User: The target is a dienelactone hydrolase domain-containing protein from Alphaproteobacteria, possibly a single domain of it.

Target sequence: MSEFFEIKSLDDHLFEAYLSQPKGKPKAGLVILQEIFGVNTHIQEITNFFADQGYLAIAPSLFDRSERNVKLGYDEKSIKKGRGLKSLCDKNALKDIEAAISVVCSAGKVGVIGYCWGGSLSWRIACENNKLSAAICYYGGDIPNLKELEPKCNVLTHFGELDQGIPIESVRKFKEARPKVQTYTYPADHGFNCNHRRQYNETSSKVALDRSLRFLEKNLS

Starting minibinder: MASFYRYQDGIRLFVFRVEGKLYIFITNPKNEEEAEEYEEEARRFFLYLVRRYRRRRRRRRRRR

A model of the two together, with the target as the first chain:
């Protein structure tokens, strides 16, 4: 069963989240963090996928502090709008993620997985919040510049070697600074996991997903 | 129509539905007095939503 619902967080912000429930008893809770396009079709599909894997999965609508019901595609106008909304909402995004964690922690341990901006947010929340047991970061552009932050749980990162916004040398320096973080690179571009985009790389996406599923099973059991 | 869950870290959730829409309010009361204040606030908001939906239905409803 999946639905959008309303959360009122500790700072009185009322926002939407997409909830997808597994059949039977959940293995754990999992927070899914959007790119710069809102909780659109792709993010809902990811959330449903992890529910099918047995997780109580939630995707908070991180743009609601600025504009409600944002669900963008991937054309140039959508990218420009999404970057603007990210800029306005980035400061308070961790509060919305905290609220999402509170909703799913009844299912057991809680992990977070995020993509693009959500990948960077996954790193940030893993370093700030002590209630997470796993964090997974896909092509988070801010991560190399935040290598000084210390994670409070095990972290898995995935980067594209062809990603012009994340130089491979910066990823190498991140690995040196954080040797306990599992970091993988792929012969793929930014957004390689999104099967709605031309950057989609099926082989890299499948390898990263297999690694992500094994990581979640190990750290959320 | 409303339920709540209490976590060991002091977080409390108020869970309710109005016209099929799910709402979850997250609170972190420091004592029972503050917890009671949050419960009353949640109850007032629930009534506000009920009244708001009644007004929407009256505006949409055609009467003979």
């Amino acid at each position: 069963m999946s639905e959008f619902f309303e959360i009122k967080s500790l700072d009185d912000h009322l926002f939407e989240a997409y909830l997808s429930q597994p059949k039977g008893k959940p293995k754990a809770g999992l927070v899914i963090l959007q790119e710069i396009f809102g909780v659109n079709t792709h993010i809902q599909e990811i959330t449903n996928f992890f529910a099918d894997q047995g997780y109580l999965a939630i995707a908070p609508s991180l743009f609601d502090r600025s504009e409600r019901n944002v669900k963008l595609g991937y054309d140039e106008k959508s990218i420009k709008k999404g970057r603007g909304l990210k800029s306005l909402c980035d400061k308070n995004a961790l509060k919305d993620i905290e609220a999402a964690i509170s909703v799913v922690c009844s299912a057991g341990k809680v992990g977070v997985i995020g993509y693009c901006w959500g990948g960077s947010l996954s790193w940030r929340i893993a370093c700030e919040n002590n209630k997470l047991s796993a964090a997974i970061c896909y092509y988070g552009g801010d991560i190399p510049n935040l290598k000084e932050l210390e994670p409070k749980c095990n972290v898995l990162t995935h980067f594209g070697e062809l990603d012009q916004g994340i130089p491979i040398e910066s990823v190498r320096k991140f690995k040196e600074a954080r040797p306990k973080v599992q970091t993988y690179t792929y012969p793929a571009d930014h957004g390689f996991n999104c099967n709605h985009r031309r950057q989609y790389n099926e082989t890299s996406s499948k390898v990263a997903l297999d690694r992500s599923l094994r990581f979640l099973e190990k750290n959320l059991s | 129509m409303a339920s709540f869950y209490r976590y060991q870290d002091g977080i409390r959730l108020f869970v309710f539905r109005v016209e099929g829409k799910l709402y979850i309010f997250i609170t972190n009361p420091k004592n029972e007095e503050e917890a009671e204040e949050y419960e009353e606030e949640a109850r007032r908001f629930f009534l506000y939503l009920v009244r708001r939906y009644r007004r929407r239905r009256r505006r949409r409803r055609r009467r003979r």

Where is the binding site?

Expert: It spans an exposed target strand, around E3 to L10, and a neighboring helix bearing A99, S102, V103 and C105. The binder's third strand pairs with that strand through backbone hydrogen bonds from L22, I24 and I26, with salt bridges around the margins. All structures and outcomes here are computed, with no affinity measurements behind them.

User: Compare each variant with the parent sequence, meaning the best binder so far. F45V: keep or toss, binding-wise?

Expert: Toss; predicted binding worsens sharply. F45, on the binder's helix, only grazes target L14, yet with valine the binder has no reliable placement. The large ring may help support the helix against the binder's own sheet.

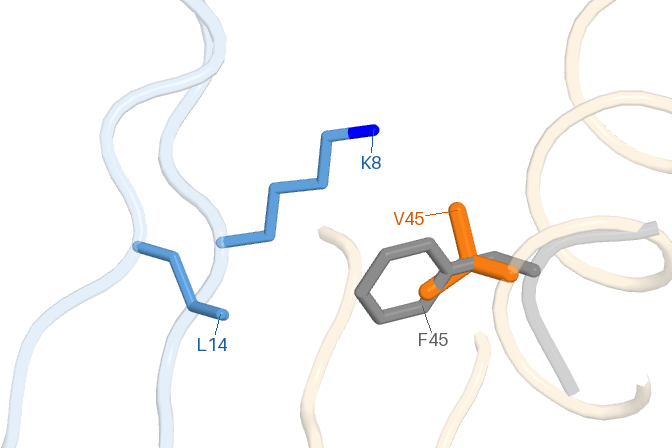
F45V is overlaid on the parent's pose, with the old side chain gray, the new one orange, and target K8 and L14 blue. Here and below, any dashes link polar atoms that lie close in one sampled model; some don't hold up in repeat predictions, and the text doesn't count them.

User: Suppose F45L were present. Would this be a poorer binder?

Expert: Yes, a much poorer one in the prediction. Leucine is larger than valine but also leaves the docking uncertain. Hydrophobicity alone seems insufficient near target L14; phenylalanine's reach or flat shape may matter.

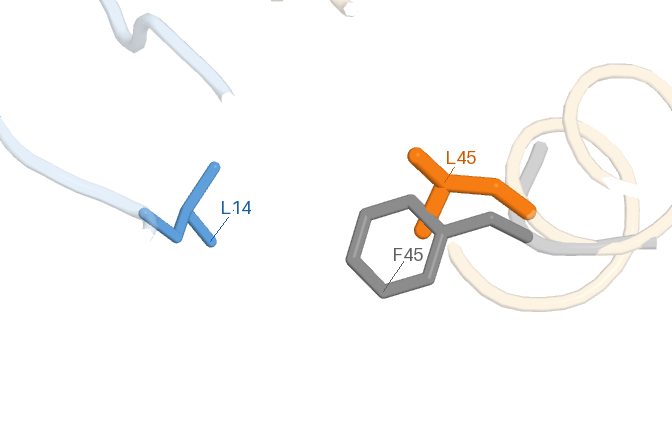
F45L is overlaid on the parent's pose beside target L14.

User: Is Y23N/I24Q an improvement or a regression over the parent sequence?

Expert: A large predicted regression. Binder Y23 rests against target E6, while I24 nestles against target F5 and V103. With both turned into polar amides, no convincing complex emerges. Lost nonpolar packing is a plausible cause, though neither swap can be singled out.

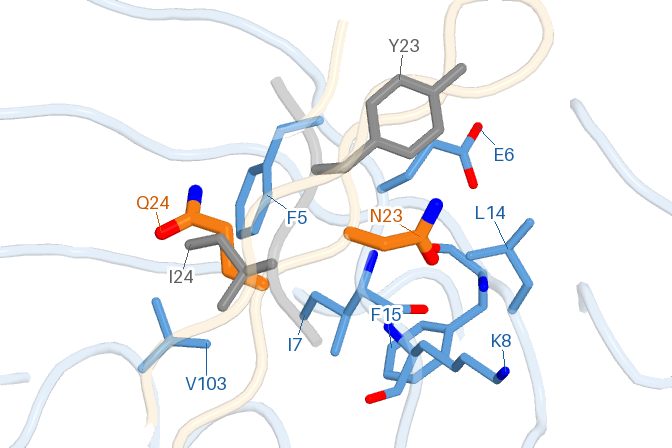
Y23N/I24Q is overlaid on the parent's pose near target F5, E6, K8 and V103.

User: Keep or toss I24M?

Expert: Toss; modelled binding falls steeply. Methionine stays hydrophobic, but the pose becomes unreliable. Isoleucine's branched shape favors strands, so it may both fit target F5 and V103 and steady the backbone pairing with target E6 and K8.

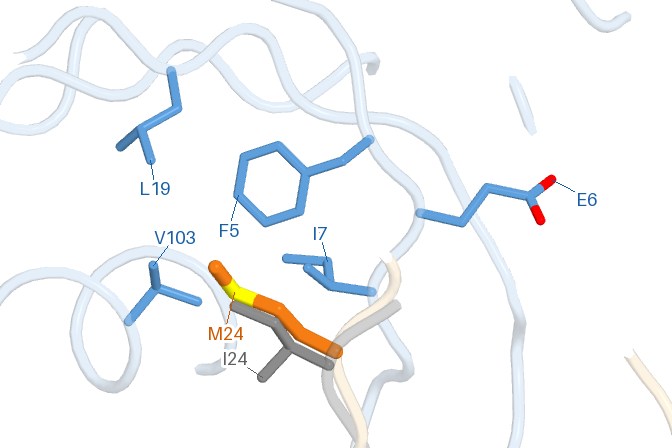
I24M is shown with target F5, I7, L19 and V103.

User: Would R17Q make a poorer binder?

Expert: Yes, it is predicted to be far poorer. R17, on the binder's second strand, forms a salt bridge with target E3. Glutamine is shorter and neutral, and losing that attraction may explain why no dependable pose remains.

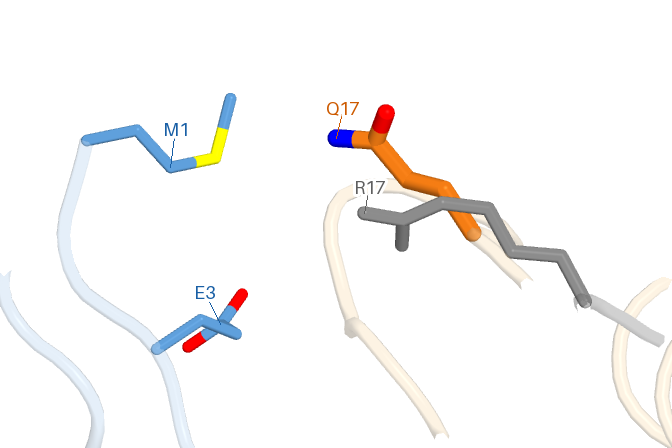
R17Q is shown with target M1 and E3.

User: Is I11P an improvement or a regression?

Expert: A severe regression in computed binding. I11, on the binder's second strand, just brushes target L10, S102 and K131. With proline, the interface is unresolved. Proline lacks a backbone amide hydrogen and restricts backbone geometry, so it may distort the strand.

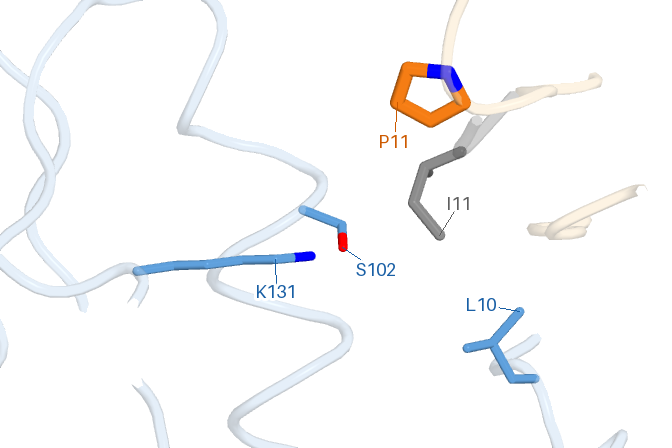
I11P is overlaid on the parent's pose near target L10, S102 and K131.

User: L13R/I24F: keep or toss?

Expert: Toss; expected binding is much worse. Binder L13, on the second strand, lightly meets target S102 and V103, beside the patch I24 covers. The variant has no clear docking position. Either a charge near this greasy patch or a bulky ring within it could be responsible.

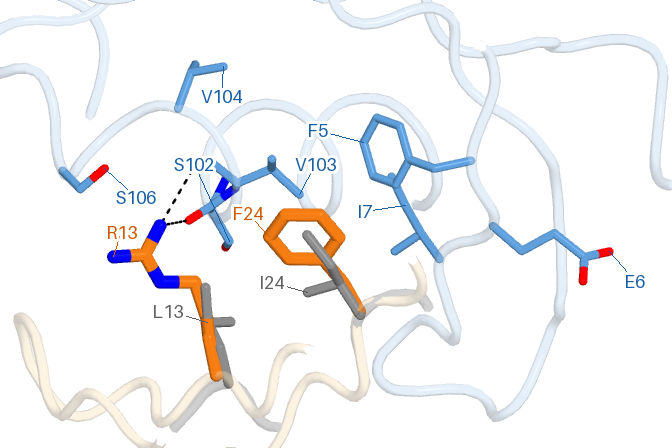
L13R/I24F is shown with target F5, I7, S102 and V103.

User: Suppose the binder carried R17Y. Would binding suffer?

Expert: Yes, heavily, by prediction. Tyrosine offers bulk and a hydroxyl but cannot form the salt bridge to target E3, and the placement becomes uncertain. Together with glutamine, this suggests that positive charge matters here.

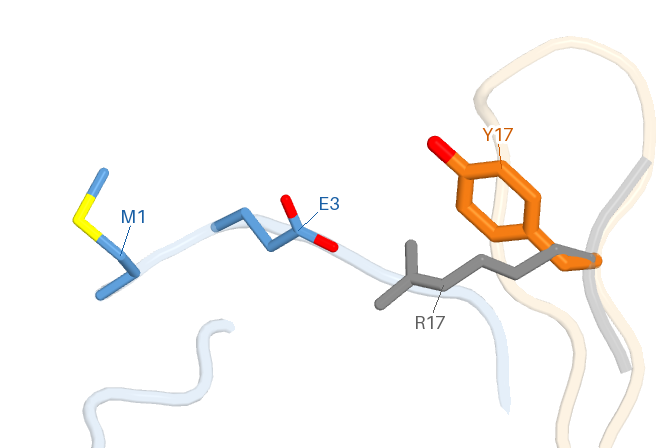
R17Y is shown with target M1 and E3.

User: Does Y7R/F25Y improve on the parent sequence or regress?

Expert: It regresses greatly in modelled binding. Y7, on the binder's first strand, lies against target C105 and hydrogen-bonds to the backbone of target S102. Binder F25 contacts target K8. No trustworthy pose survives the swaps, perhaps because one position loses its ring or because the other gains a hydroxyl.

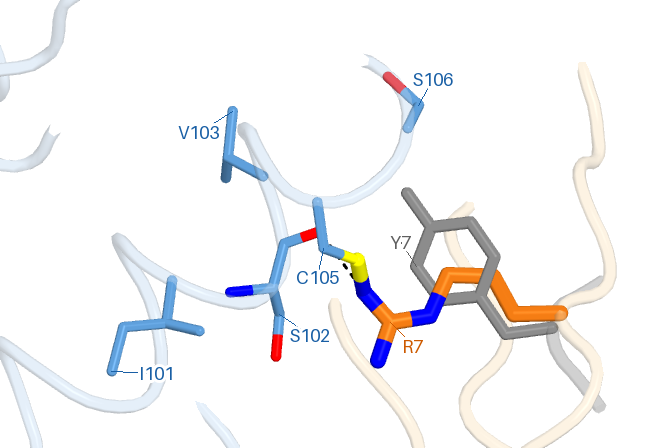
The Y7R swap is shown with target S102, C105 and S106.

User: Keep or toss Y23R?

Expert: Toss; predicted binding drops substantially. Arginine might seem a natural partner for target E6, but no well-defined complex forms. Binder Y23 lies against that glutamate, and its ring may offer packing or strand stability that an opposite charge cannot replace.

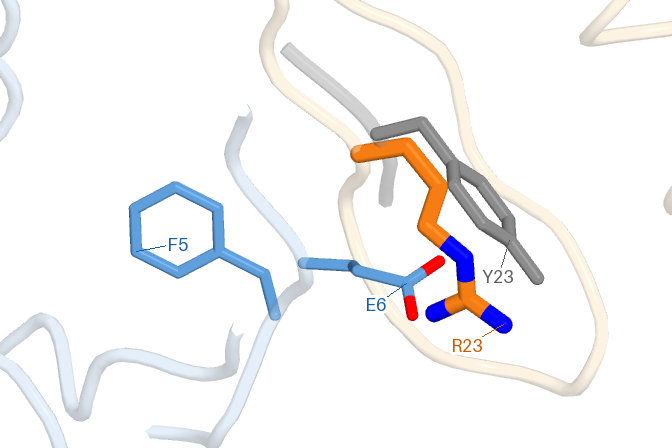
Y23R is shown with target F5 and E6.

User: Would the binder be poorer with E41Q/F45A?

Expert: Yes, far poorer, as computed. On the binder's helix, E41 forms a salt bridge with target K8 while sitting near the like-charged target D12. Glutamine removes both attraction and repulsion, and alanine removes the ring near target L14. The docking becomes unreliable, but the earlier F45 swaps suggest that losing the ring could suffice.

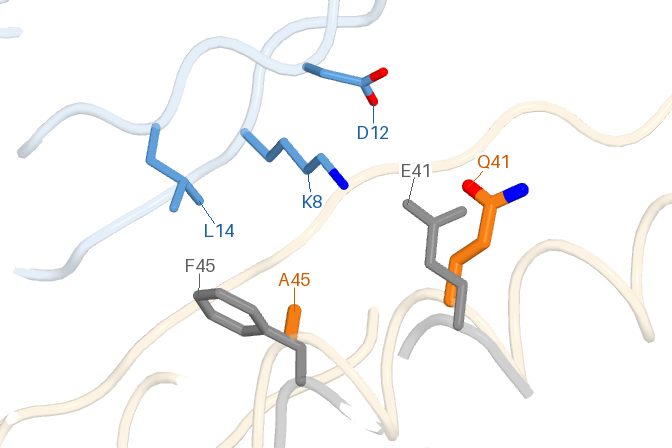
E41Q/F45A is shown with target K8, D12 and L14.

User: In terms of binding, is D9I an improvement or a regression?

Expert: A major predicted regression. D9, in a binder loop, pairs with the positive charge of target K131. Isoleucine cannot do so and may also suit the loop poorly; the binder no longer finds a definite position.

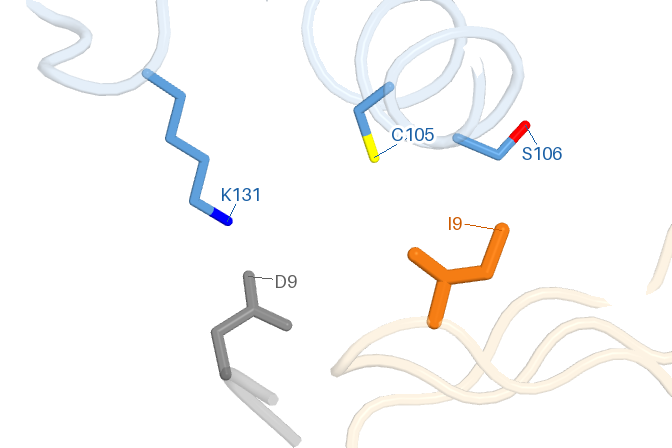
D9I is overlaid on the parent's pose near target C105, S106 and K131.

User: L13V/E41N: keep or toss?

Expert: Toss; modelled binding is far weaker, with no credible pose. Valine shortens the binder side chain near target S102 and V103, while asparagine gives up the charge that pairs with target K8. Either loss could contribute.

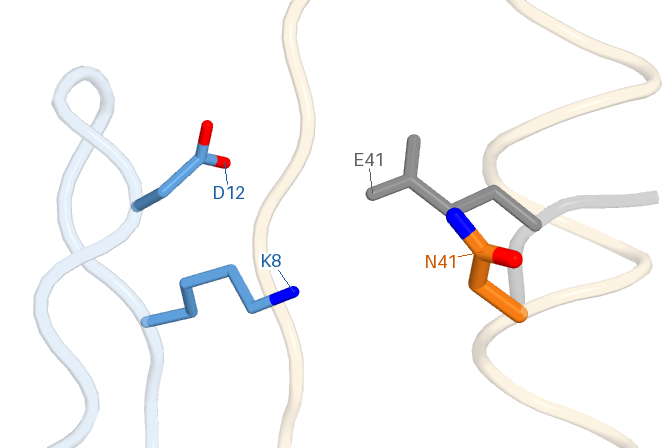
The E41N swap is shown with target K8 and D12.

User: Suppose F25M were present. Would this be a poorer binder?

Expert: No, a better one in the prediction, and it becomes the parent sequence. On the binder's third strand, methionine lies against target K8 as phenylalanine does. Elsewhere, binder F45 now meets target K8 and binder R52 gains a salt bridge with target E6, although Y7 loses its hydrogen bond to target S102. A flexible, slimmer side chain may let the binder's helix settle against the target strand.

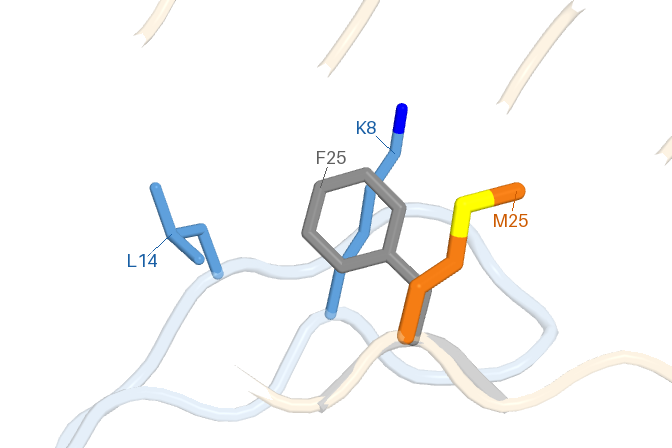
F25M is shown with target K8 and L14.

User: Is N28K/E39A an improvement or a regression over that parent?

Expert: A large regression in expected binding. Binder loop residue N28 only skims target L10, and helix residue E39 has no lasting target contact, yet the variant cannot be placed reliably. The contacts do not explain this result.

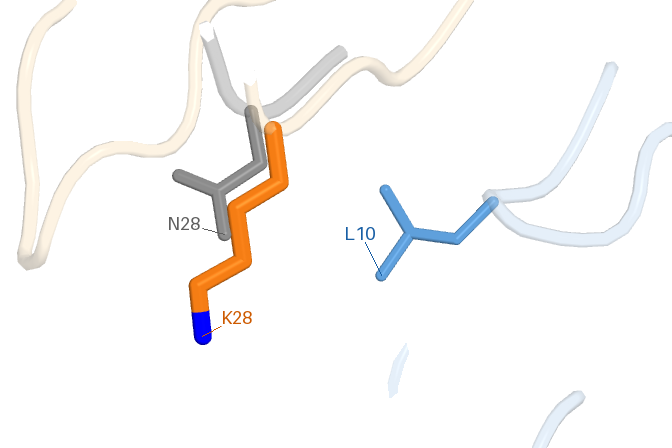
The N28K swap is shown with target L10.

User: Keep or toss Y7N/E39A?

Expert: Toss; computed binding deteriorates badly, leaving the pose in doubt. Asparagine removes the binder ring that rests on target C105, which may cost packing. However, E39A is shared with the previous variant and could be harmful itself.

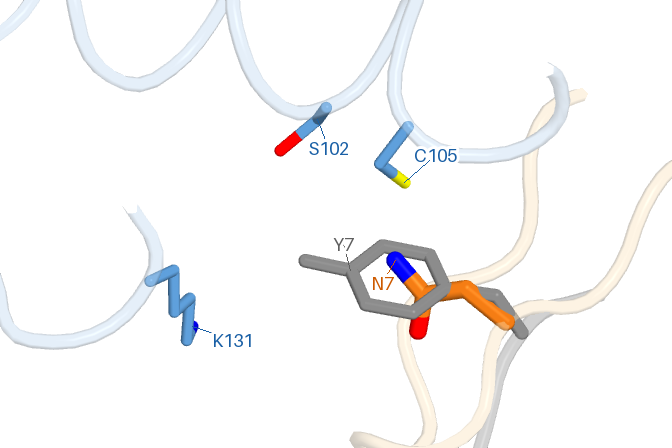
The Y7N swap is shown with target S102, C105 and K131.

User: Would I24K/M25Q make the binder poorer?

Expert: Yes, much poorer, by prediction, with no settled interface. Lysine puts a charge where binder I24 meets the hydrophobic target F5 and V103, and glutamine makes the contact with target K8 more polar. Burying that charge is probably costly, though the effects are not separated.

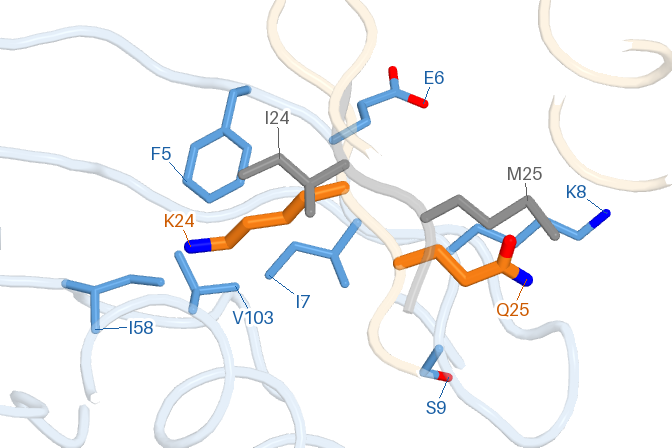
I24K/M25Q is overlaid on the parent's pose near target F5, I7, K8 and V103.

User: Is F4V/A35V an improvement or a regression?

Expert: A predicted improvement, so both swaps join F25M in the parent sequence. Binder position 4 is on the first strand and 35 is on the helix; neither contacts the target consistently, before or after. Yet binder Y7 regains its hydrogen bond to the backbone of target S102, and I11 now rests against target L10. The pair may adjust the binder's internal packing, but neither swap can take the credit alone.

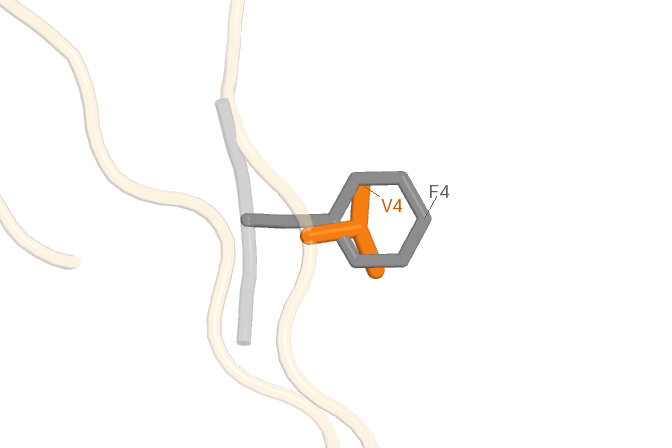
The F4V swap is shown, with no target residue close enough to draw.

User: Which design is best overall?

Expert: The F4V/F25M/A35V design, which has a confidently modelled interface and far better predicted binding than the start.

Its sequence: MASVYRYQDGIRLFVFRVEGKLYIMITNPKNEEEVEEYEEEARRFFLYLVRRYRRRRRRRRRRR

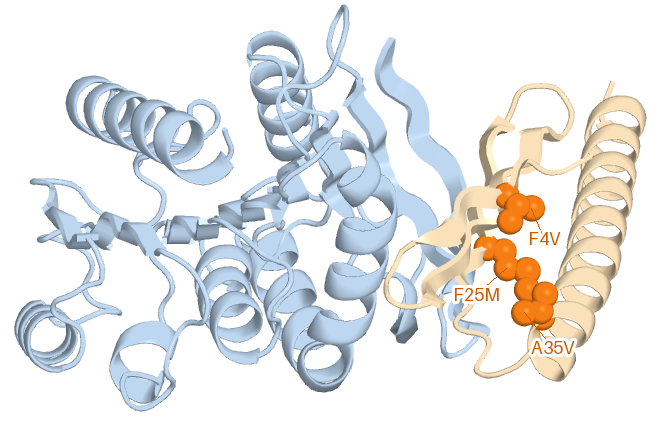
The whole final complex shows the target in pale blue and the binder in pale orange, with the F4V/F25M/A35V side chains as orange spheres.

User: What does this target want from a binder?

Expert: The predictions favor a strand that pairs with the backbone of target E6 and K8 and presents well-fitted hydrophobic side chains. Binder L22 covers target E3 and F5, I24 covers target F5 and V103, and I26 covers target I7, L10 and A99. Shape appears important at binder position 24, where even methionine fares poorly. On the strand's other face, the predictions favor tyrosine at 23 against target E6, and methionine over phenylalanine at 25 against target K8.

Around that core, they favor aromatic binder residues, Y7 against target S102 and C105 and F45 against target K8 and L14, plus I11 against target L10. Complementary charges line the edges: binder D9, R17, E41 and R52 pair with target K131, E3, K8 and E6, respectively.

They argue against removing the charge at binder position 9 or 17, shrinking F45, placing proline at 11, or making the hydrophobic patch polar, although that last lesson rests on combined swaps. Positions away from the interface also deserve attention, since valines at 4 and 35 are favored as a pair.